User: The target is molybdopterin-guanine dinucleotide biosynthesis protein MobA from Candidatus Cloacimonadota.

Target sequence: MPFSNILALIPASGKGNRFGQPKHQAIIKGKSFITCILDTLKEAGINNIYIAKDFKTKDMLSTLRYALKQLNTDIFAGFLIFPVDHPLVQCSTINSLCSAFNQIPEIVIRPCYNGQSGHPVIIPSTLDLFKDDYEQGLAYIIRTQAKGIFDLPVEDKSILLNINRPGDLIWT

Starting minibinder: EVVVKEIDDEDVDEESKKKYKKIKKQLKKLAKIAGKPISFTLKKTKNSPKIAYKQLLVVAKKYKSRPKVRKFIKELKKQ

Structure prediction before any mutation:
Amino acid sequence: MPFSNILALIPASGKGNRFGQPKHQAIIKGKSFITCILDTLKEAGINNIYIAKDFKTKDMLSTLRYALKQLNTDIFAGFLIFPVDHPLVQCSTINSLCSAFNQIPEIVIRPCYNGQSGHPVIIPSTLDLFKDDYEQGLAYIIRTQAKGIFDLPVEDKSILLNINRPGDLIWT
Amino acid sequence: EVVVKEIDDEDVDEESKKKYKKIKKQLKKLAKIAGKPISFTLKKTKNSPKIAYKQLLVVAKKYKSRPKVRKFIKELKKQ
């Protein structure tokens, strides 16, 4: 399997969705957000997947920390952080990110469309998500610990599209 | 547009500085040839030129359908 060294983490816990239901249960084109993401990951060749749900955590970093405590992640070189509110990200985008990560596993890789970075992101497993509680979240850990940040050009504008309410489902 | 951001974490020797400067020029040339903005941020260490070169190759290969980019890659590999 081409990406067996990468664990996809889908933070899906949280009560504050503006959709009127948990984000992982919302429906697009007859599929839940989770199902859309799982289908895309599978098509891209990602088979190591953990859905971080049913936790009473306040933010993404707390959710990721809790998820990592439940897992033996020693075999993974990187974590693909795939927020549930980006269900339209294309398979080719995931493939490009993971392929680039396998060439440069020392740095953080983000997709970039028209000069704007989005999701999902890949972080090296060498980043210490448990070091010092700064309330600034995952972005602060990346900024302070990463050896580099690679904004990988992609042609997929959906990397910038959070779907948090019905109006966000307008197709482009 | 070309954006290369550096974050200095330590002093690096003059050889590494020269390599990094050369790679920055190559990134600007690639962005112009490809007609695409290229952006990345690196901590400036002795390994940063090697990482920057790998990033340059990844971006260049992504646009290899363009003849000027293929020529750029061929010239780059002569180094």
């Amino acid at each position: 399997m081409p990406f067996s060294n990468i664990l996809a983490l889908i933070p899906a816990s949280g009560k504050g969705n503006r959709f009127g239901q948990p984000k992982h249960q919302a429906i697009i084109k007859g599929k839940s957000f989770i199902t859309c993401i799982l289908d895309t990951l599978k098509e891209a060749g990602i088979n190591n997947i953990y859905i971080a749900k049913d936790f009473k955590t306040k933010d993404m970093l707390s959710t990721l920390r809790y998820a990592l405590k439940q897992l033996n992640t020693d075999i993974f070189a990187g974590f693909l952080i795939f927020p549930v509110d980006h269900p339209l990200v294309q398979c080719s985008t995931i493939n490009s990110l993971c392929s680039a990560f396998n060439q440069i596993p020392e740095i953080v890789i983000r997709p970039c469309y028209n000069g704007q970075s989005g999701h999902p992101v890949i972080i090296p497993s060498t980043l210490d998500l448990f070091k010092d509680d700064y309330e600034q979240g995952l972005a602060y850990i990346i900024r302070t610990q990463a050896k580099g940040i690679f904004d990988l050009p992609v042609e997929d504008k959906s990397i910038l599209l959070n779907i948090n309410r019905p109006g966000d489902l307008i197709w482009t | 547009e070309v954006v290369v951001k550096e974050i200095d974490d330590e002093d690096v020797d003059e050889e590494s500085k020269k390599k990094y400067k050369k790679i920055k020029k190559q990134l600007k040339k690639l962005a112009k040839i490809a007609g695409k903005p290229i952006s990345f941020t690196l901590k400036k260490t002795k390994n940063s030129p090697k990482i920057a070169y790998k990033q340059l190759l990844v971006v260049a290969k992504k646009y290899k359908s363009r003849p000027k980019v293929r020529k750029f890659i061929k010239e780059l590999k002569k180094q």

Reply: Every structure and outcome here is a computed prediction, with no measurements behind it.

User: What does F40N+V58M do? Binder Phe40 rests against target Phe150, and binder Val58 against target Ala100, Gln103 and Phe150.

Reply: Predicted affinity falls sharply, and no reliable pose emerges. Asparagine may strip Phe150 of a nonpolar partner, or methionine may fit poorly, but their effects cannot be separated.

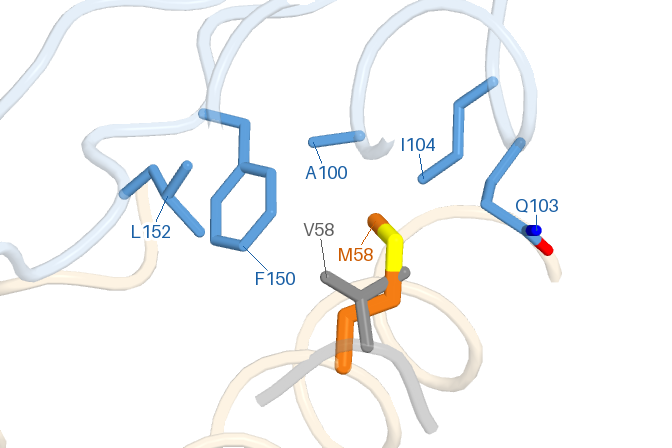
V58M near target Ala100, Gln103 and Phe150, with the old side chain in gray, the new in orange and target residues in blue. Each close-up shows one of several predicted models, with close polar atoms joined by dashes; the description keeps to bonds found in a majority of the models.

User: And K54E+K62E? Binder Lys54 touches target Ile104 and forms a salt bridge with Glu106, while binder Lys62 hydrogen-bonds to the backbone of target Pro153.

Reply: This candidate is far less likely to bind, by the model, and its placement is uncertain. Glutamate would probably repel Glu106, and it cannot donate a hydrogen bond to a backbone carbonyl.

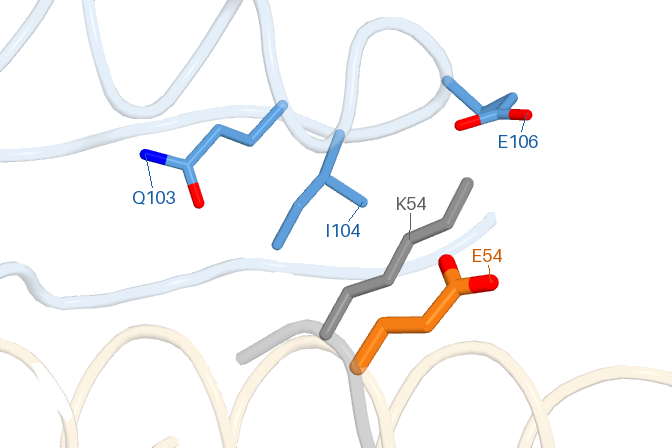
K54E beside target Gln103, Ile104 and Glu106.

User: What about S39R+V59W? Binder Ser39 has no stable contact, and binder Val59 touches target Phe150.

Reply: It scores below the starting design, without a dependable pose. Both replacements add considerable bulk, so crowding is a possible cause.

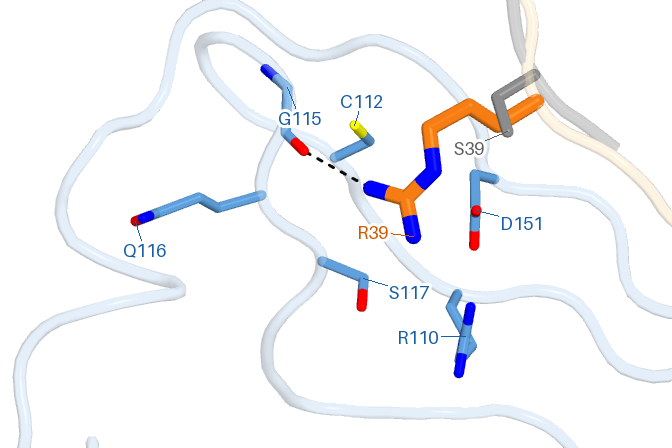
S39R with target Arg110, Ser117 and Asp151.

User: In K43R+I51E, binder Lys43 has no lasting contact, and binder Ile51 lies against target Ile107. How does it fare?

Reply: The pair is predicted to be very damaging, leaving no trustworthy pose. Arginine preserves the charge, so the likelier culprit is glutamate, which would be costly to bury against a hydrocarbon side chain.

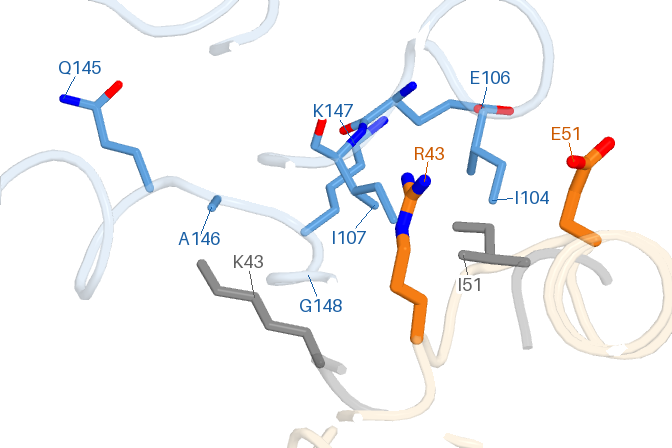
K43R+I51E, laid onto the earlier design's pose, near target Glu106, Ile107 and Lys147.

User: Next is L42D+V59N. Binder Leu42 makes no consistent contact, and binder Val59 meets target Phe150.

Reply: The modelled interaction gets much weaker, with no convincing arrangement of the chains. Asparagine may suit the aromatic ring poorly, while aspartate could destabilize the binder's second strand.

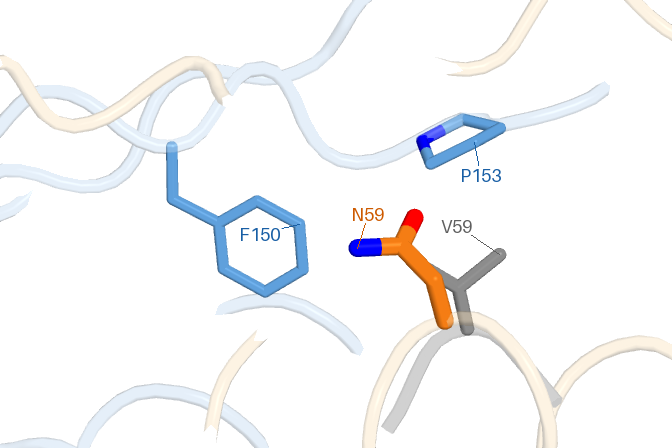
V59N, laid onto the earlier design's pose, by target Phe150 and Pro153.

User: How about T41W+Q55W? Binder Thr41 grazes target Ile149, and binder Gln55 leans on target Phe150.

Reply: Predicted affinity falls steeply, and the model cannot place the binder confidently. There may be too little room for tryptophan at one or both positions.

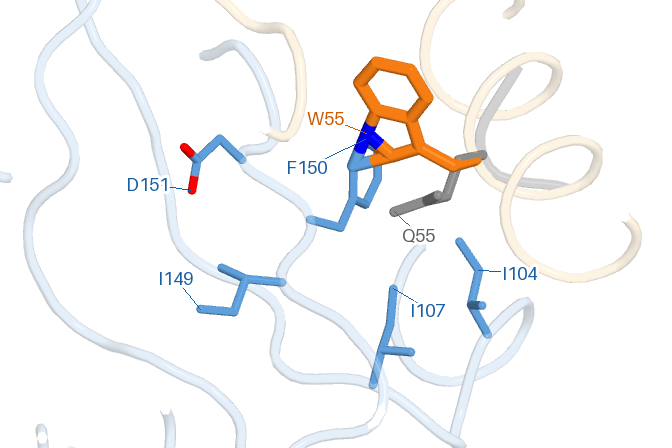
Q55W among target Ile104, Ile107 and Phe150.

User: What happens with V58M+Y63L? Binder Val58 contacts target Ala100, Gln103 and Phe150, while binder Tyr63 has no regular target partner.

Reply: It scores far below the starting design, which remains the running best. No reliable pose is found. Methionine at 58 has now appeared in two poor candidates, which casts suspicion on it, although it is never tested alone.

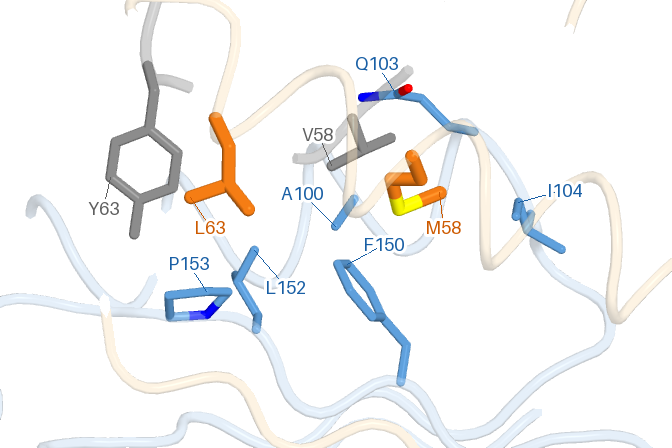
V58M+Y63L near target Ala100, Gln103, Phe150 and Pro153.

User: And P37K+Q55I? Binder Pro37 makes no stable contact, and binder Gln55 sits against target Phe150.

Reply: Predicted affinity rises greatly, and both replacements enter the running best. Binder Ile55 touches target Ile104 as well as Phe150, binder Lys37 brushes target Pro153, and binder Ser39 now meets target Asp151. A compact nonpolar side chain plausibly fits this hydrophobic patch better than polar glutamine or bulky tryptophan. Removing proline may also help the strand settle, so neither replacement gets sole credit.

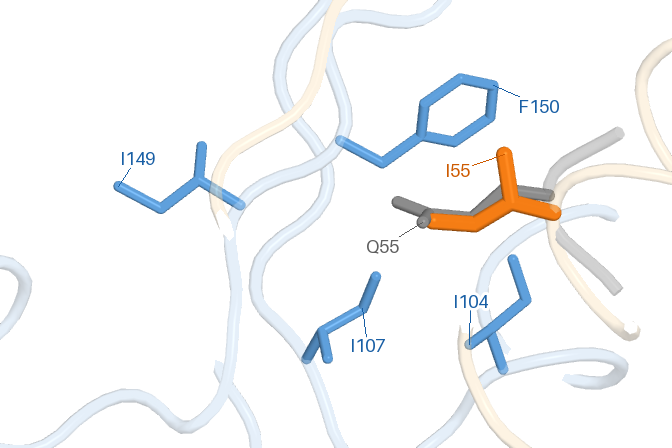
Q55I among target Ile104, Ile107 and Phe150.

User: What of I23A+N47D? Neither binder residue, Ile23 in the first helix or Asn47 in the second, holds a steady target contact.

Reply: The pair is predicted to be advantageous and is carried into the running best. Binder Asp47 forms a salt bridge with target Lys147, while binder Ala23 still has no partner. The new charge pairing is the likelier explanation, though it is not isolated.

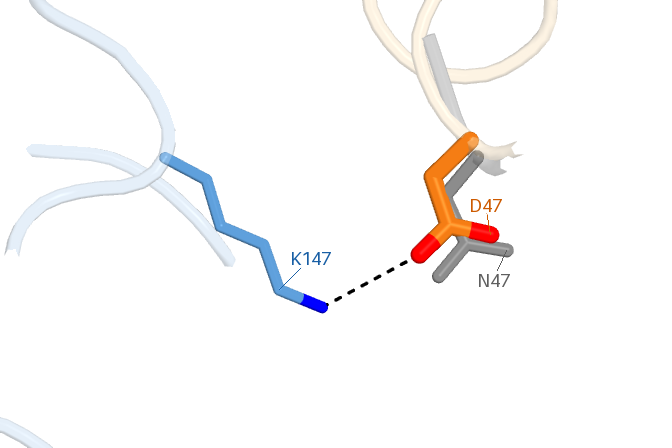
N47D beside target Lys147.

User: Consider L42Y+K50F. In the running best, binder Leu42 skims target Lys147 and Gly148, and binder Lys50 only just reaches target Glu106.

Reply: The modelled interaction gets far weaker. Binder Tyr42 keeps the light contacts, but Phe50 loses Glu106. Binder Thr41 gains packing on target Ile149, while binder Lys43 loses target Ala146 and binder Val58 loses target Phe150. The rings may shift the binder, or losing a positive charge near Glu106 may matter.

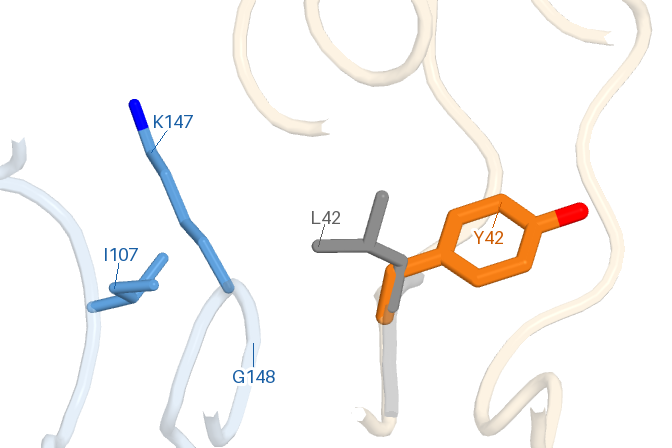
L42Y near target Ile107, Lys147 and Gly148.

User: And A34L+L42I? Binder Ala34 has no persistent contact, and binder Leu42 lightly touches target Lys147 and Gly148.

Reply: These are predicted to be tolerated, with no clear gain, so the running best stands. Binder Leu34 finds no partner, Ile42 keeps the same faint contacts, and Thr41 again settles against target Ile149. Isoleucine probably passes because it resembles leucine in size and character.

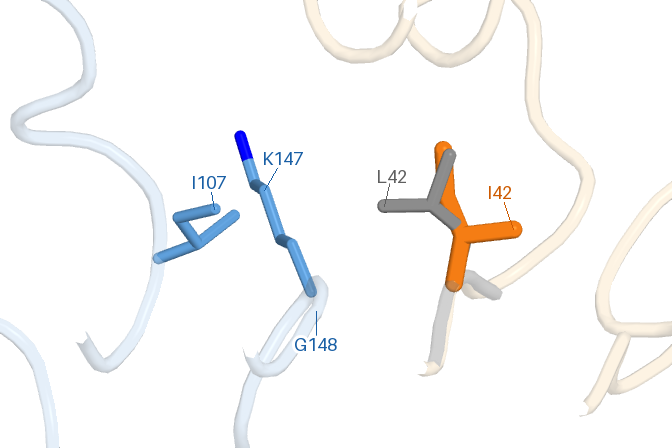
L42I near target Ile107, Lys147 and Gly148.

User: What about V4A+K29R? Binder Val4, in the first strand, and Lys29, in the first helix, both lack stable target contacts.

Reply: Predicted affinity barely moves, and neither is kept. The new residues make no lasting contact either, which probably explains the indifference.

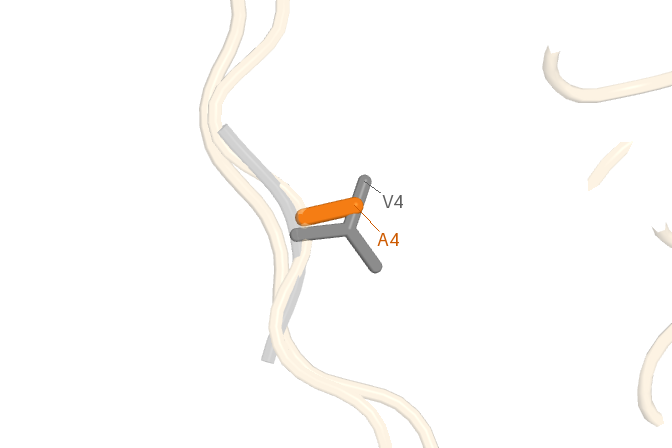
V4A, with no target residue close enough to draw.

User: Then there is K43Y+V58Y. Binder Lys43 now hydrogen-bonds to the backbones of target Thr144 and Lys147, and lies along Ala146 and Lys147. Binder Val58 touches target Ala100, Gln103, Ile104 and Phe150.

Reply: By the model, this candidate is much less likely to bind. Binder Tyr43 still touches Lys147 and bonds to the backbone of target Arg143, but loses both earlier hydrogen bonds and Ala146. Binder Tyr58 trades Ile104 for target Leu152. Binder Lys50, Ile51 and Lys54 gain contacts with target Glu106, yet binder Val59 and Lys62 lose their packing on target Phe150 and Pro153, respectively. The rings seem to displace the helix and loosen the strand pairing.

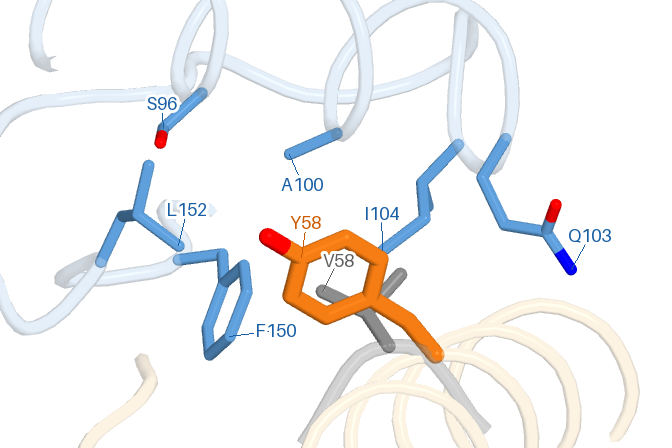
V58Y among target Ala100, Gln103, Phe150 and Leu152.

User: How does L42V+V58L compare? Binder Leu42 grazes target Lys147 and Gly148, and binder Val58 nestles among target Ala100, Gln103, Ile104 and Phe150.

Reply: It scores about level with the running best, which stays. Both new residues keep the same partners, and binder Thr41 gains packing on target Ile149. Both positions apparently accept compact, branched nonpolar side chains.

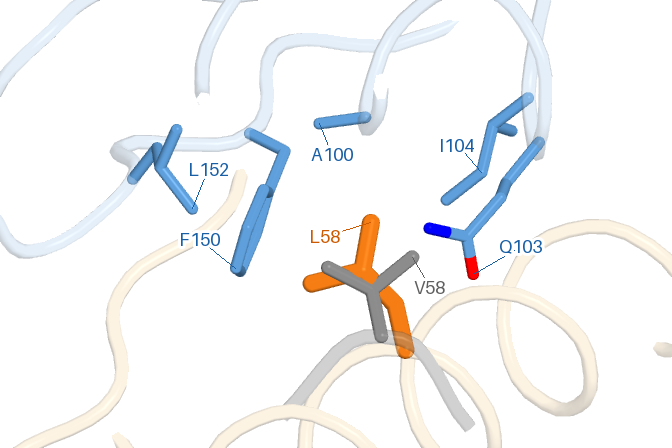
V58L among target Ala100, Gln103, Ile104 and Phe150.

User: And I38K+S39Y? Binder Ile38 rests on target Pro153. Binder Ser39 lies against target Asp151, with a backbone-to-backbone hydrogen bond and another involving a side chain.

Reply: Predicted affinity falls a long way. Binder Lys38 leaves Pro153 and scarcely touches Asp151. Binder Tyr39 keeps the backbone bond and reaches Pro153, but loses the other hydrogen bond and the packing on Asp151. A close fit of isoleucine and small, polar serine probably matters here.

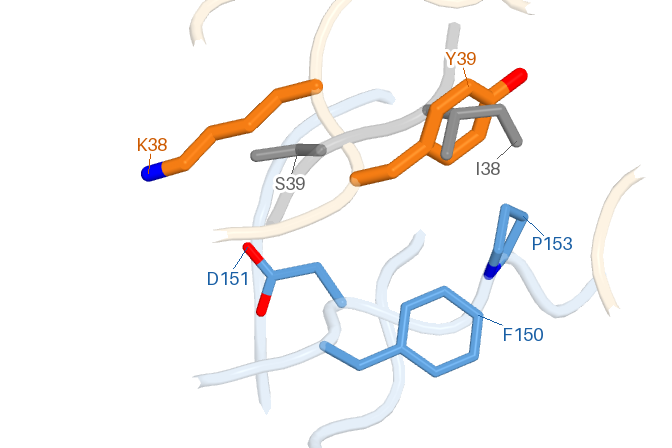
I38K+S39Y by target Phe150, Asp151 and Pro153.

User: Which design is best overall?

Reply: The one carrying I23A+P37K+N47D+Q55I. It scores far above the start, with a confidently predicted interface.

Final sequence: EVVVKEIDDEDVDEESKKKYKKAKKQLKKLAKIAGKKISFTLKKTKDSPKIAYKILLVVAKKYKSRPKVRKFIKELKKQ

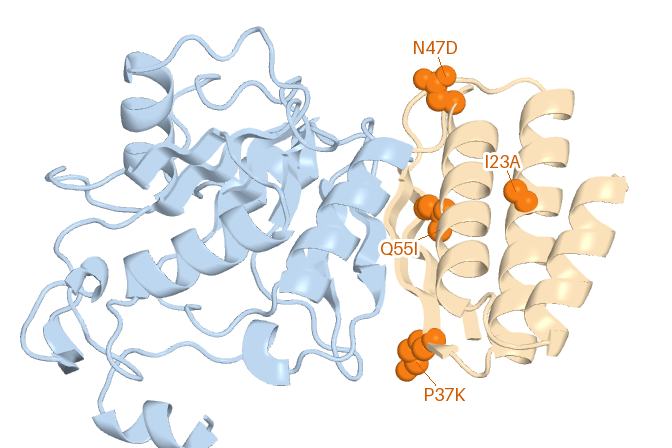
The final complex, with the target pale blue, the binder pale orange and side chains that differ from the start as orange spheres.

User: What does this target want from a binder?

Reply: The predictions favor a strand paired with the target's own, plus a helix covering the neighboring hydrophobic patch. Binder Ser39, Thr41 and Lys43 make backbone hydrogen bonds to target Asp151, Ile149 and Lys147, respectively, while binder Ile38 covers target Pro153.

Binder Phe40, Ile51, Ile55, Val58 and Val59 supply nonpolar packing around target Ile104, Ile107 and Phe150. Leucine also serves at binder position 58, as do isoleucine and valine at 42. At the edges, the model favors binder Asp47 opposite target Lys147, binder Lys54 opposite target Glu106, and binder Lys62 at the backbone of target Pro153.

The predictions argue against polar residues in the hydrophobic patch, reversed lysine charges, new bulky aromatics along the interface and possibly methionine at 58. Because the replacements come in pairs, each single-position preference remains an inference.